Minibinder mutations against a Bacteroidota DNA starvation/stationary phase protection protein

The target is a DNA starvation/stationary phase protection protein from Bacteroidota.

Target sequence: MKTTTGIPVHNLENVATLLNVLLADEYVLYTKTKNAHWNVKGSNFYELHIFFKNQYEALDIMVDDIAERIRSIGHFALGSLKNFISVTHMGEENHDFDKSKQIIQTLANDHETIIRIIRNDIIPISEKYKDLGTAGFVNCLLEKHEKMAWMLRAYLS

Starting binder: MSLETEKYRIVGAPMTKDNRPAIVVFIYGKDGQPLAAKSYFADESEMTRVFRERAEELIRELEQ

The two are predicted to dock like this:
């Protein structure tokens, strides 16, 4: 059976399912980065306050782009906090906001987890089903996450 | 992999979680809305069994 885009509906279903897990991961990381922006304390407060704002604003755009990619391939995006938490790879964190390097390490690790998920799970399934549009889309996200993780790690040396 | 009931379409997709094989299970309404979702560890040899058991469990949780 042909789709209107030339890809069978079942093939896009599996891609959309993993994109919804990515959406959950991004939304939780966005929330964690906002939490850092709101609550960080210490001698580097002003620059970290601005830095975390820039990062969560980039994540907000990524969240919207992922949800709209899911819609554009014919599927509904996940939209409840309960369901985000139930599928995310992101963990909970202890909030010692005086220890900004621990916060930064956690966020850097989270970006790297997303990079690995894109590389190991999402790109391969997209290519298996010949959805090269999704493979290119998430590869762009991967490169953005690599830059964001590098900037976070730069605070840790 | 997938299942259908009168009310739902259930989709399972293999993924990696904590460097281990896993399956994410989504429950969709007949209109395509995602109603519930959860992930489970599952070795590749058990993935179909885990999918069927966990899909049934997740439906029960949804309907409570």
């Amino acid at each position: 059976m042909k789709t209107t885009t030339g890809i069978p509906v079942h093939n896009l279903e599996n891609v959309a399912t993993l994109l919804n897990v990515l959406l959950a991961d991004e939304y939780v990381l966005y929330t964690k980065t906002k939490n850092a922006h709101w609550n960080v304390k210490g001698s580097n407060f002003y620059e970290l306050h601005i830095f975390f704002k820039n990062q969560y604003e980039a994540l907000d755009i990524m969240v919207d782009d992922i949800a709209e990619r899911i819609r554009s391939i014919g599927h509904f995006a996940l939209g409840s906090l309960k369901n985000f938490i139930s599928v995310t790879h992101m963990g909970e964190e202890n909030h010692d906001f005086d220890k900004s390097k621990q916060i930064i390490q956690t966020l850097a690790n989270d970006h790297e987890t997303i990079i690995r998920i894109i590389r190991n799970d999402i790109i391969p399934i997209s290519e298996k089903y010949k959805d090269l549009g999704t493979a290119g889309f998430v590869n762009c996200l991967l490169e953005k996450h690599e830059k964001m993780a590098w900037m976070l790690r730069a605070y840790l040396s | 992999m997938s299942l259908e009931t009168e009310k739902y379409r259930i989709v399972g997709a293999p993924m990696t979680k904590d460097n281990r094989p896993a399956i994410v299970v989504f429950i969709y309404g007949k209109d395509g809305q995602p109603l519930a979702a959860k992930s489970y560890f599952a070795d590749e040899s058990e993935m179909t069994r885990v999918f069927r058991e966990r899909a049934e469990e997740l439906i029960r949780e949804l309907e409570q």

All structures and binding effects described here are computed predictions, not measurements.

Step 1 tests M15I and Q33M, and predicted binding is on par with the parent sequence, the best design so far, which only an improved variant replaces. Binder Met15 rests against target Val21 and His89, whereas the shorter Ile15 only grazes that area. Binder Met33 sits more closely against target Phe76, which may compensate.

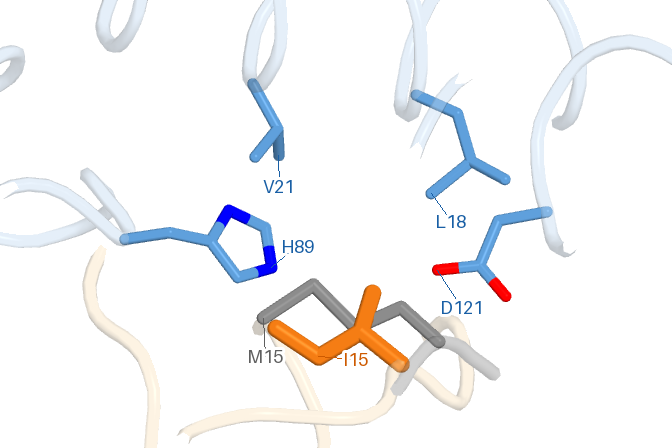
M15I beside target Leu18, Val21, His89 and Asp121, with the old side chain gray, the new one orange and target residues blue. Only one of the repeated predictions is pictured each time, with dashes for its possible hydrogen bonds; the discussion ignores those that don't recur across predictions.

In step 2, V11S with A37L appears in the prediction to compromise binding severely. Binder Ser11 still meets target Glu13. Binder Ala37 makes backbone hydrogen bonds to target Asn83 and Ser86; Leu37 loses the first while packing against target Leu78, Asn83 and Val87. Nonpolar contact may be a poor substitute here.

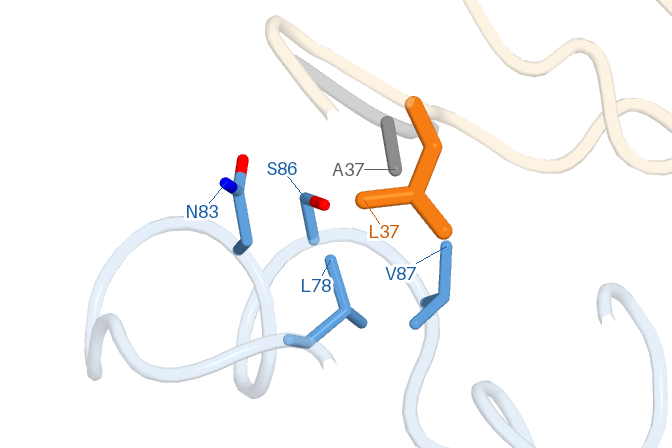
A37L with target Leu78, Asn83, Ser86 and Val87.

Step 3 combines D31F, L35R and A37F, which probably means a large loss in predicted affinity. Binder Phe31 and Arg35 contribute little contact. Binder Phe37 covers target Leu78, Asn83, Ser86 and Val87 but loses both backbone hydrogen bonds, perhaps because the ring holds its strand away.

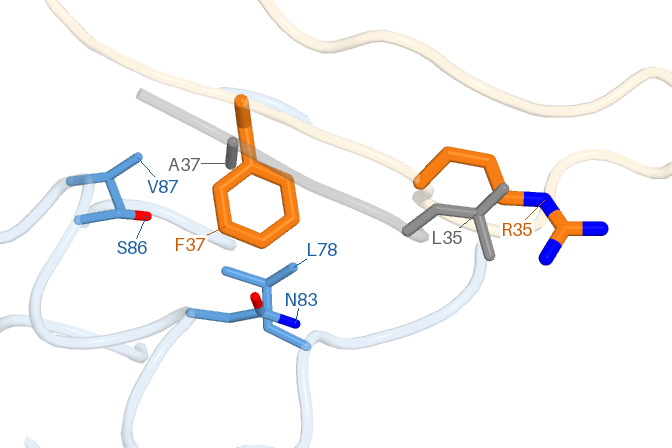
A37F and L35R with target Leu78, Asn83, Ser86 and Val87.

When step 4 introduces G12T and G32H, the computed verdict is no real change. Binder His32 reaches target Val9 and His75, while binder Thr12 finds no steady partner. Binder Ala13 leaves target Thr17 and Leu18, possibly offsetting the new loop contacts.

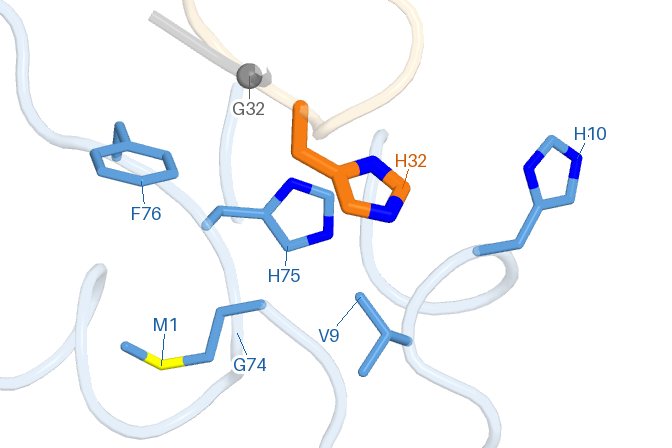
G32H with target Met1, Val9, His10, Gly74, His75 and Phe76.

For R9Q and A13N in step 5, predicted affinity is compromised. Neutral Gln9 cannot keep the binder's salt bridge to target Glu13. Binder Asn13 adds a hydrogen bond to the backbone of target Asn14, but binder Thr16 loses one to target Asp121. Either loss could matter.

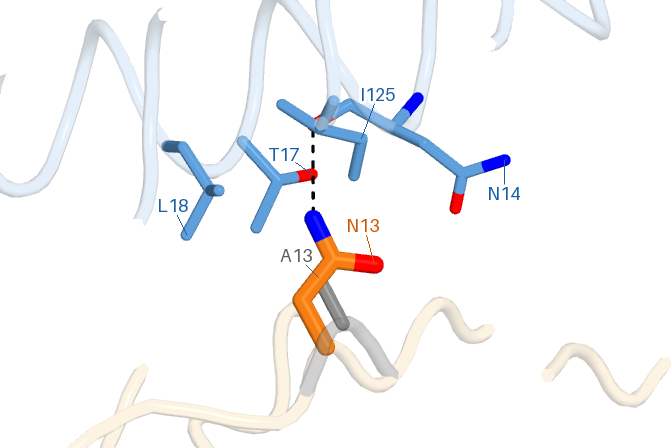
A13N with target Asn14, Thr17, Leu18 and Ile125.

Step 6 assesses Q33S with A36K, and modelled binding roughly matches the parent sequence. Binder Ser33 only brushes target Phe76, as glutamine does. Binder Lys36 brings a positive charge close to target Lys82, with no evident cost.

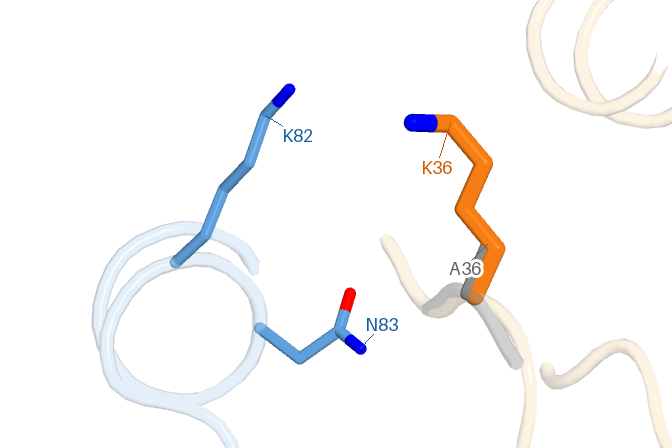
A36K with target Lys82 and Asn83.

In step 7, G32Y with A37W appears to weaken predicted binding greatly. Binder Tyr32 gains contact with target Val9, His10 and His75. Binder Trp37 hydrogen bonds to target Asn83 and Ser86, but no longer through its backbone, and binder Arg9 loses its salt bridge. The bulky rings may shift how the binder sits.

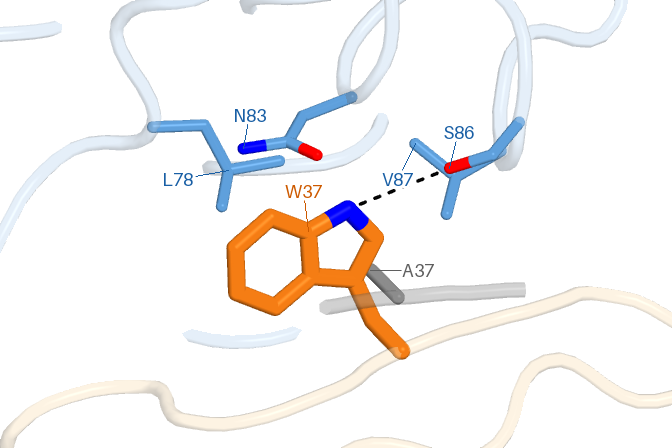
A37W with target Leu78, Asn83, Ser86 and Val87.

Step 8 makes A37Q and R54Q, a probable gain in computed affinity, and this variant becomes the parent sequence. Binder Gln37 keeps the backbone bond to target Ser86, adds side-chain hydrogen bonds to target Asn83 and Ser86, and leans on target Val87. An amide both donates and accepts hydrogen bonds, which suits this polar patch. Binder position 54 has no steady target contact, so Gln37 is the likelier cause, though it is not tested alone.

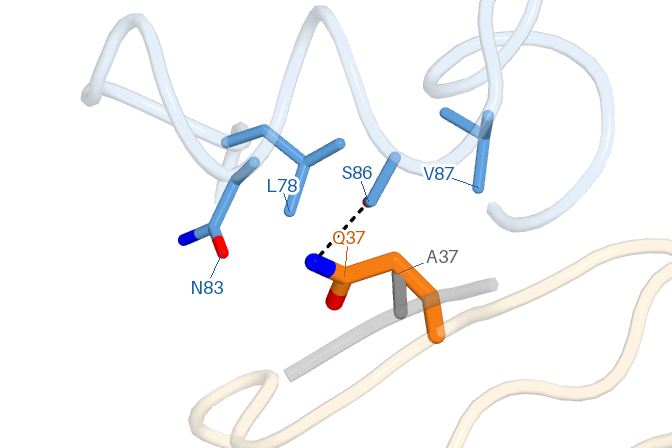
A37Q with target Leu78, Asn83, Ser86 and Val87.

With M15Y, V24W and K38S in step 9, the predicted verdict is severe impairment. In the parent sequence, binder Met15 meets target His89 and binder Val24 meets target Val21. Two aromatic rings may overfill this space, but the variant cannot be placed reliably, so no contacts confirm it.

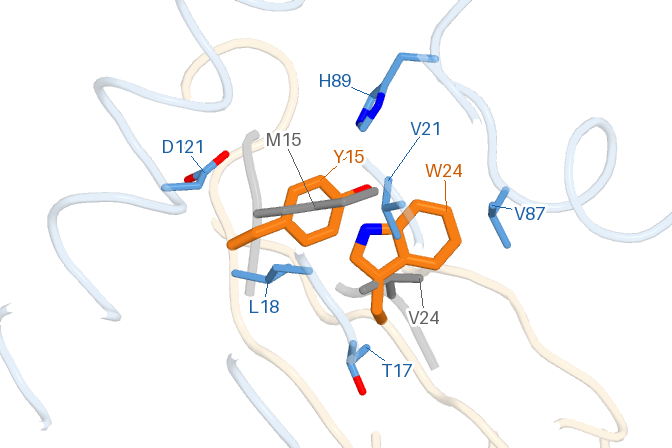
V24W and M15Y with target Thr17, Leu18, Val21, Val87, His89 and Asp121.

For P14D and M15I in step 10, expected affinity is much reduced. Binder Asp14 gives up proline's light contact with target Leu18, binder Ile15 still meets target His89, and binder Gln37 loses a hydrogen bond to target Ser86. M15I is tolerated in step 1, which casts suspicion on P14D, although the backgrounds differ.

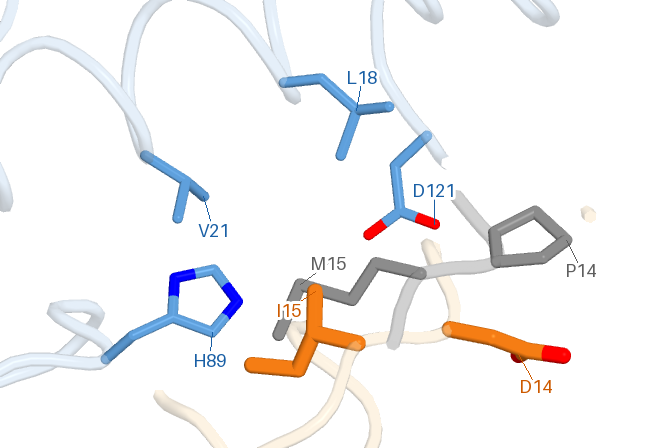
M15I and P14D with target Leu18, Val21, His89 and Asp121.

Step 11 assesses R9K, Q33H and K38H, and predicted binding is level with the parent sequence. Binder Lys9 preserves the salt bridge to target Glu13, suggesting that either positive residue serves. Binder His33 settles against target Phe76, and binder His38 stays peripheral.

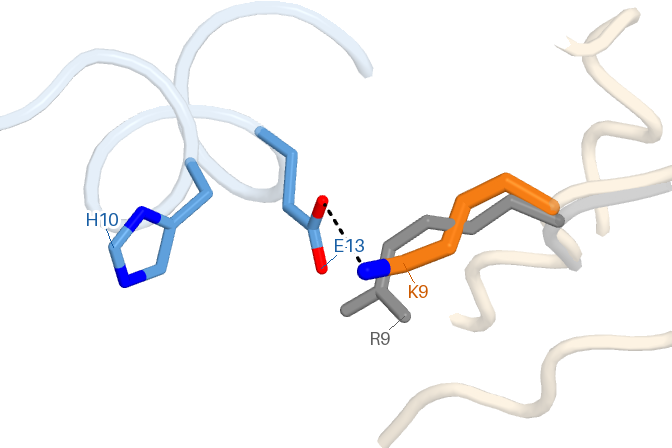
R9K with target His10 and Glu13.

In step 12, T16V with Q37S appears to damage modelled binding badly. Binder Val16 lacks threonine's hydroxyl and loses both the side-chain and backbone bonds to target Asp121. Binder Ser37, apparently too short to replace glutamine, keeps only the backbone bond to target Ser86. Two polar anchors weaken together, so their shares are unknown.

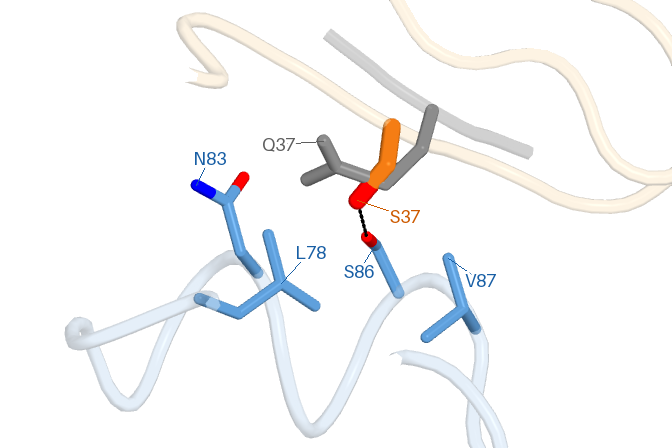
Q37S with target Leu78, Asn83, Ser86 and Val87.

Step 13 pairs M1G with V11R, probably a large loss in predicted affinity. Binder Gly1 drops a faint contact with target Asn14. Binder Arg11 adds a salt bridge to target Glu13, but farther along the strand Thr16 loses its bonds to target Asp121, and binder Lys17 leaves target His89. The new pairing may pull the strand out of place.

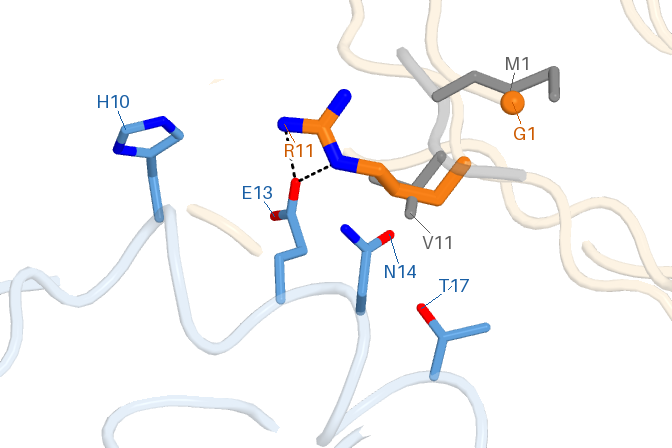
V11R and M1G with target His10, Glu13, Asn14 and Thr17.

When step 14 introduces R9Q, K17Q and S39H, the computed verdict is strong impairment. Binder Gln17 still meets target His89, and binder His39 gains a hydrogen bond to the backbone of target Val87. Binder Gln9 trades the salt bridge with target Glu13 for a hydrogen bond, making lost charge a plausible cause.

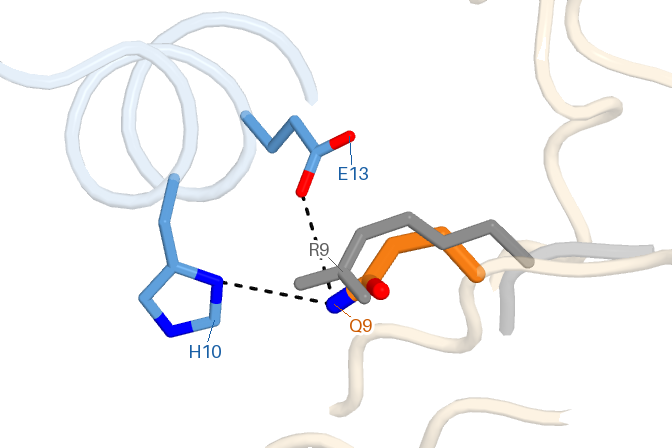
R9Q with target His10 and Glu13.

For Q33Y and S39L in step 15, predicted affinity is improved, and both mutations enter the parent sequence. The two old side chains hardly reach the target. Now binder Tyr33 lies against target Phe76 and binder Leu39 against target His89, while binder Gln37 also reaches target Leu78. The pair seems to add packing without disturbing the polar anchors.

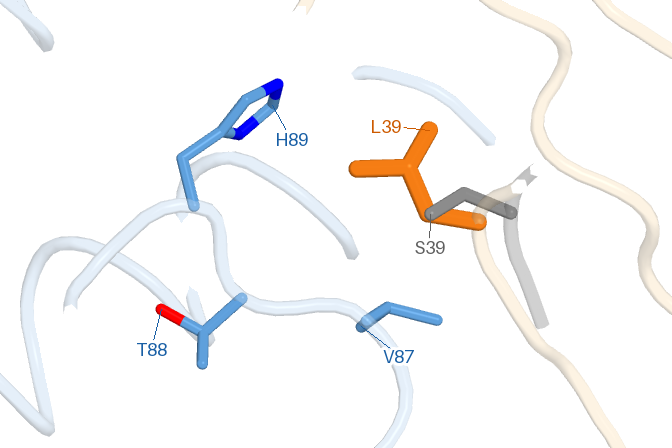
S39L with target Val87, Thr88 and His89.

Step 16 assesses V11R, Y33L and L39A, and modelled binding is weaker than that of the parent sequence. Binder Arg11 again pairs with target Glu13, and binder Leu33 still meets target Phe76. Binder Ala39 swaps packing on target His89 for a backbone bond to target Ser86, and binder Met15 withdraws from target Leu18, Val21 and Asp121. The lost packing may outweigh the new bonds.

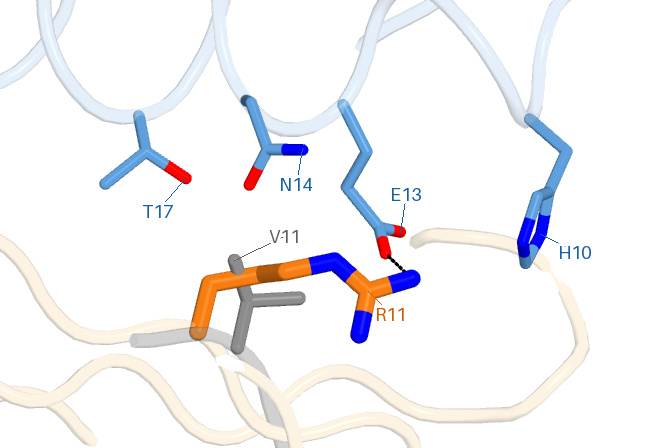
V11R with target His10, Glu13, Asn14 and Thr17.

In step 17, D31F with L39Y appears to reduce predicted binding. Binder Phe31, like aspartate, only skims target Phe76. Binder Tyr39 rests on target Val87 instead of His89. Packing grows elsewhere, so the contacts do not clearly explain the decline.

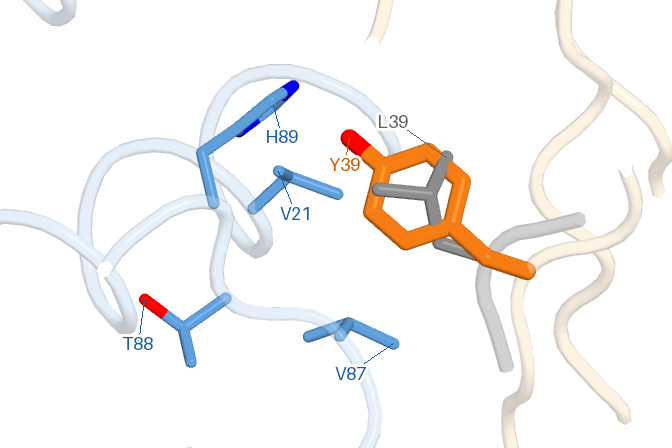
L39Y with target Val21, Val87, Thr88 and His89.

Step 18 combines K17H, Y33A and L39F, a probable loss in computed affinity. Binder His17 stays against target His89, and binder Phe39 spreads over target Val21, Val87 and His89. Binder Ala33 gives up most contact with target Phe76, the most visible cost, though the other mutations may contribute.

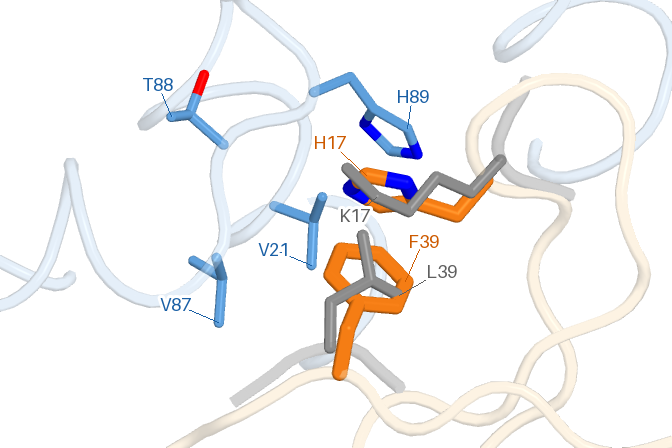
L39F and K17H with target Val21, Val87, Thr88 and His89.

With A13V, F51T and A55G in step 19, the predicted verdict is improvement, and all three are kept. Binder Ala13 only grazes target Thr17 and Leu18 in the parent sequence, whereas Val13 sits against both and target Asn14. Valine suits a strand and plausibly fills a small gap. Binder helix positions 51 and 55 have no steady target contact, but indirect effects remain possible.

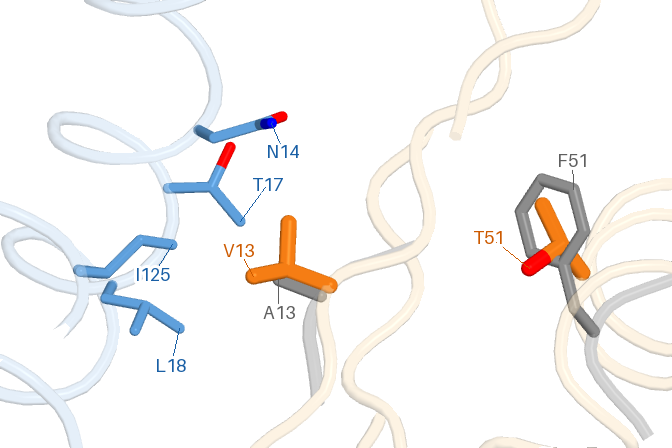
A13V and F51T with target Asn14, Thr17, Leu18 and Ile125.

The best design carries A13V, Q33Y, A37Q, S39L, F51T, R54Q and A55G. Its interface is modelled with confidence, and its predicted binding is far better than that of the starting binder.

Final binder: MSLETEKYRIVGVPMTKDNRPAIVVFIYGKDGYPLAQKLYFADESEMTRVTREQGEELIRELEQ

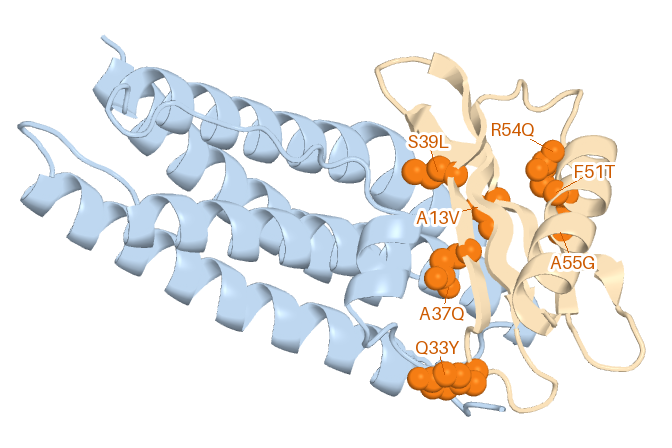
The final complex, with the target pale blue, the binder pale orange and side chains that differ from the start as orange spheres.

Against this target, the predictions favor binder strands held by three polar anchors: arginine or lysine at position 9 for target Glu13, Thr16 for target His89 and Asp121, and Gln37 for target Asn83 and Ser86. They also favor moderately sized nonpolar side chains, with binder Val13 against target Thr17 and Leu18, binder Met15 and Val24 against target Val21, and binder Leu39 against target Val87 and His89. Binder Tyr33 and Pro34 cover target Phe76. Binder Phe26 and Tyr28 both engage target Thr17, though neither is varied.

The predictions disfavor variants with leucine or an aromatic ring at binder position 37, glutamine at 9, arginine at 11, aspartate at 14, or rings at 39 or at 15 and 24 together. Every step changes several residues, so these preferences are inferences. Added contact appears most useful when the polar anchors stay intact.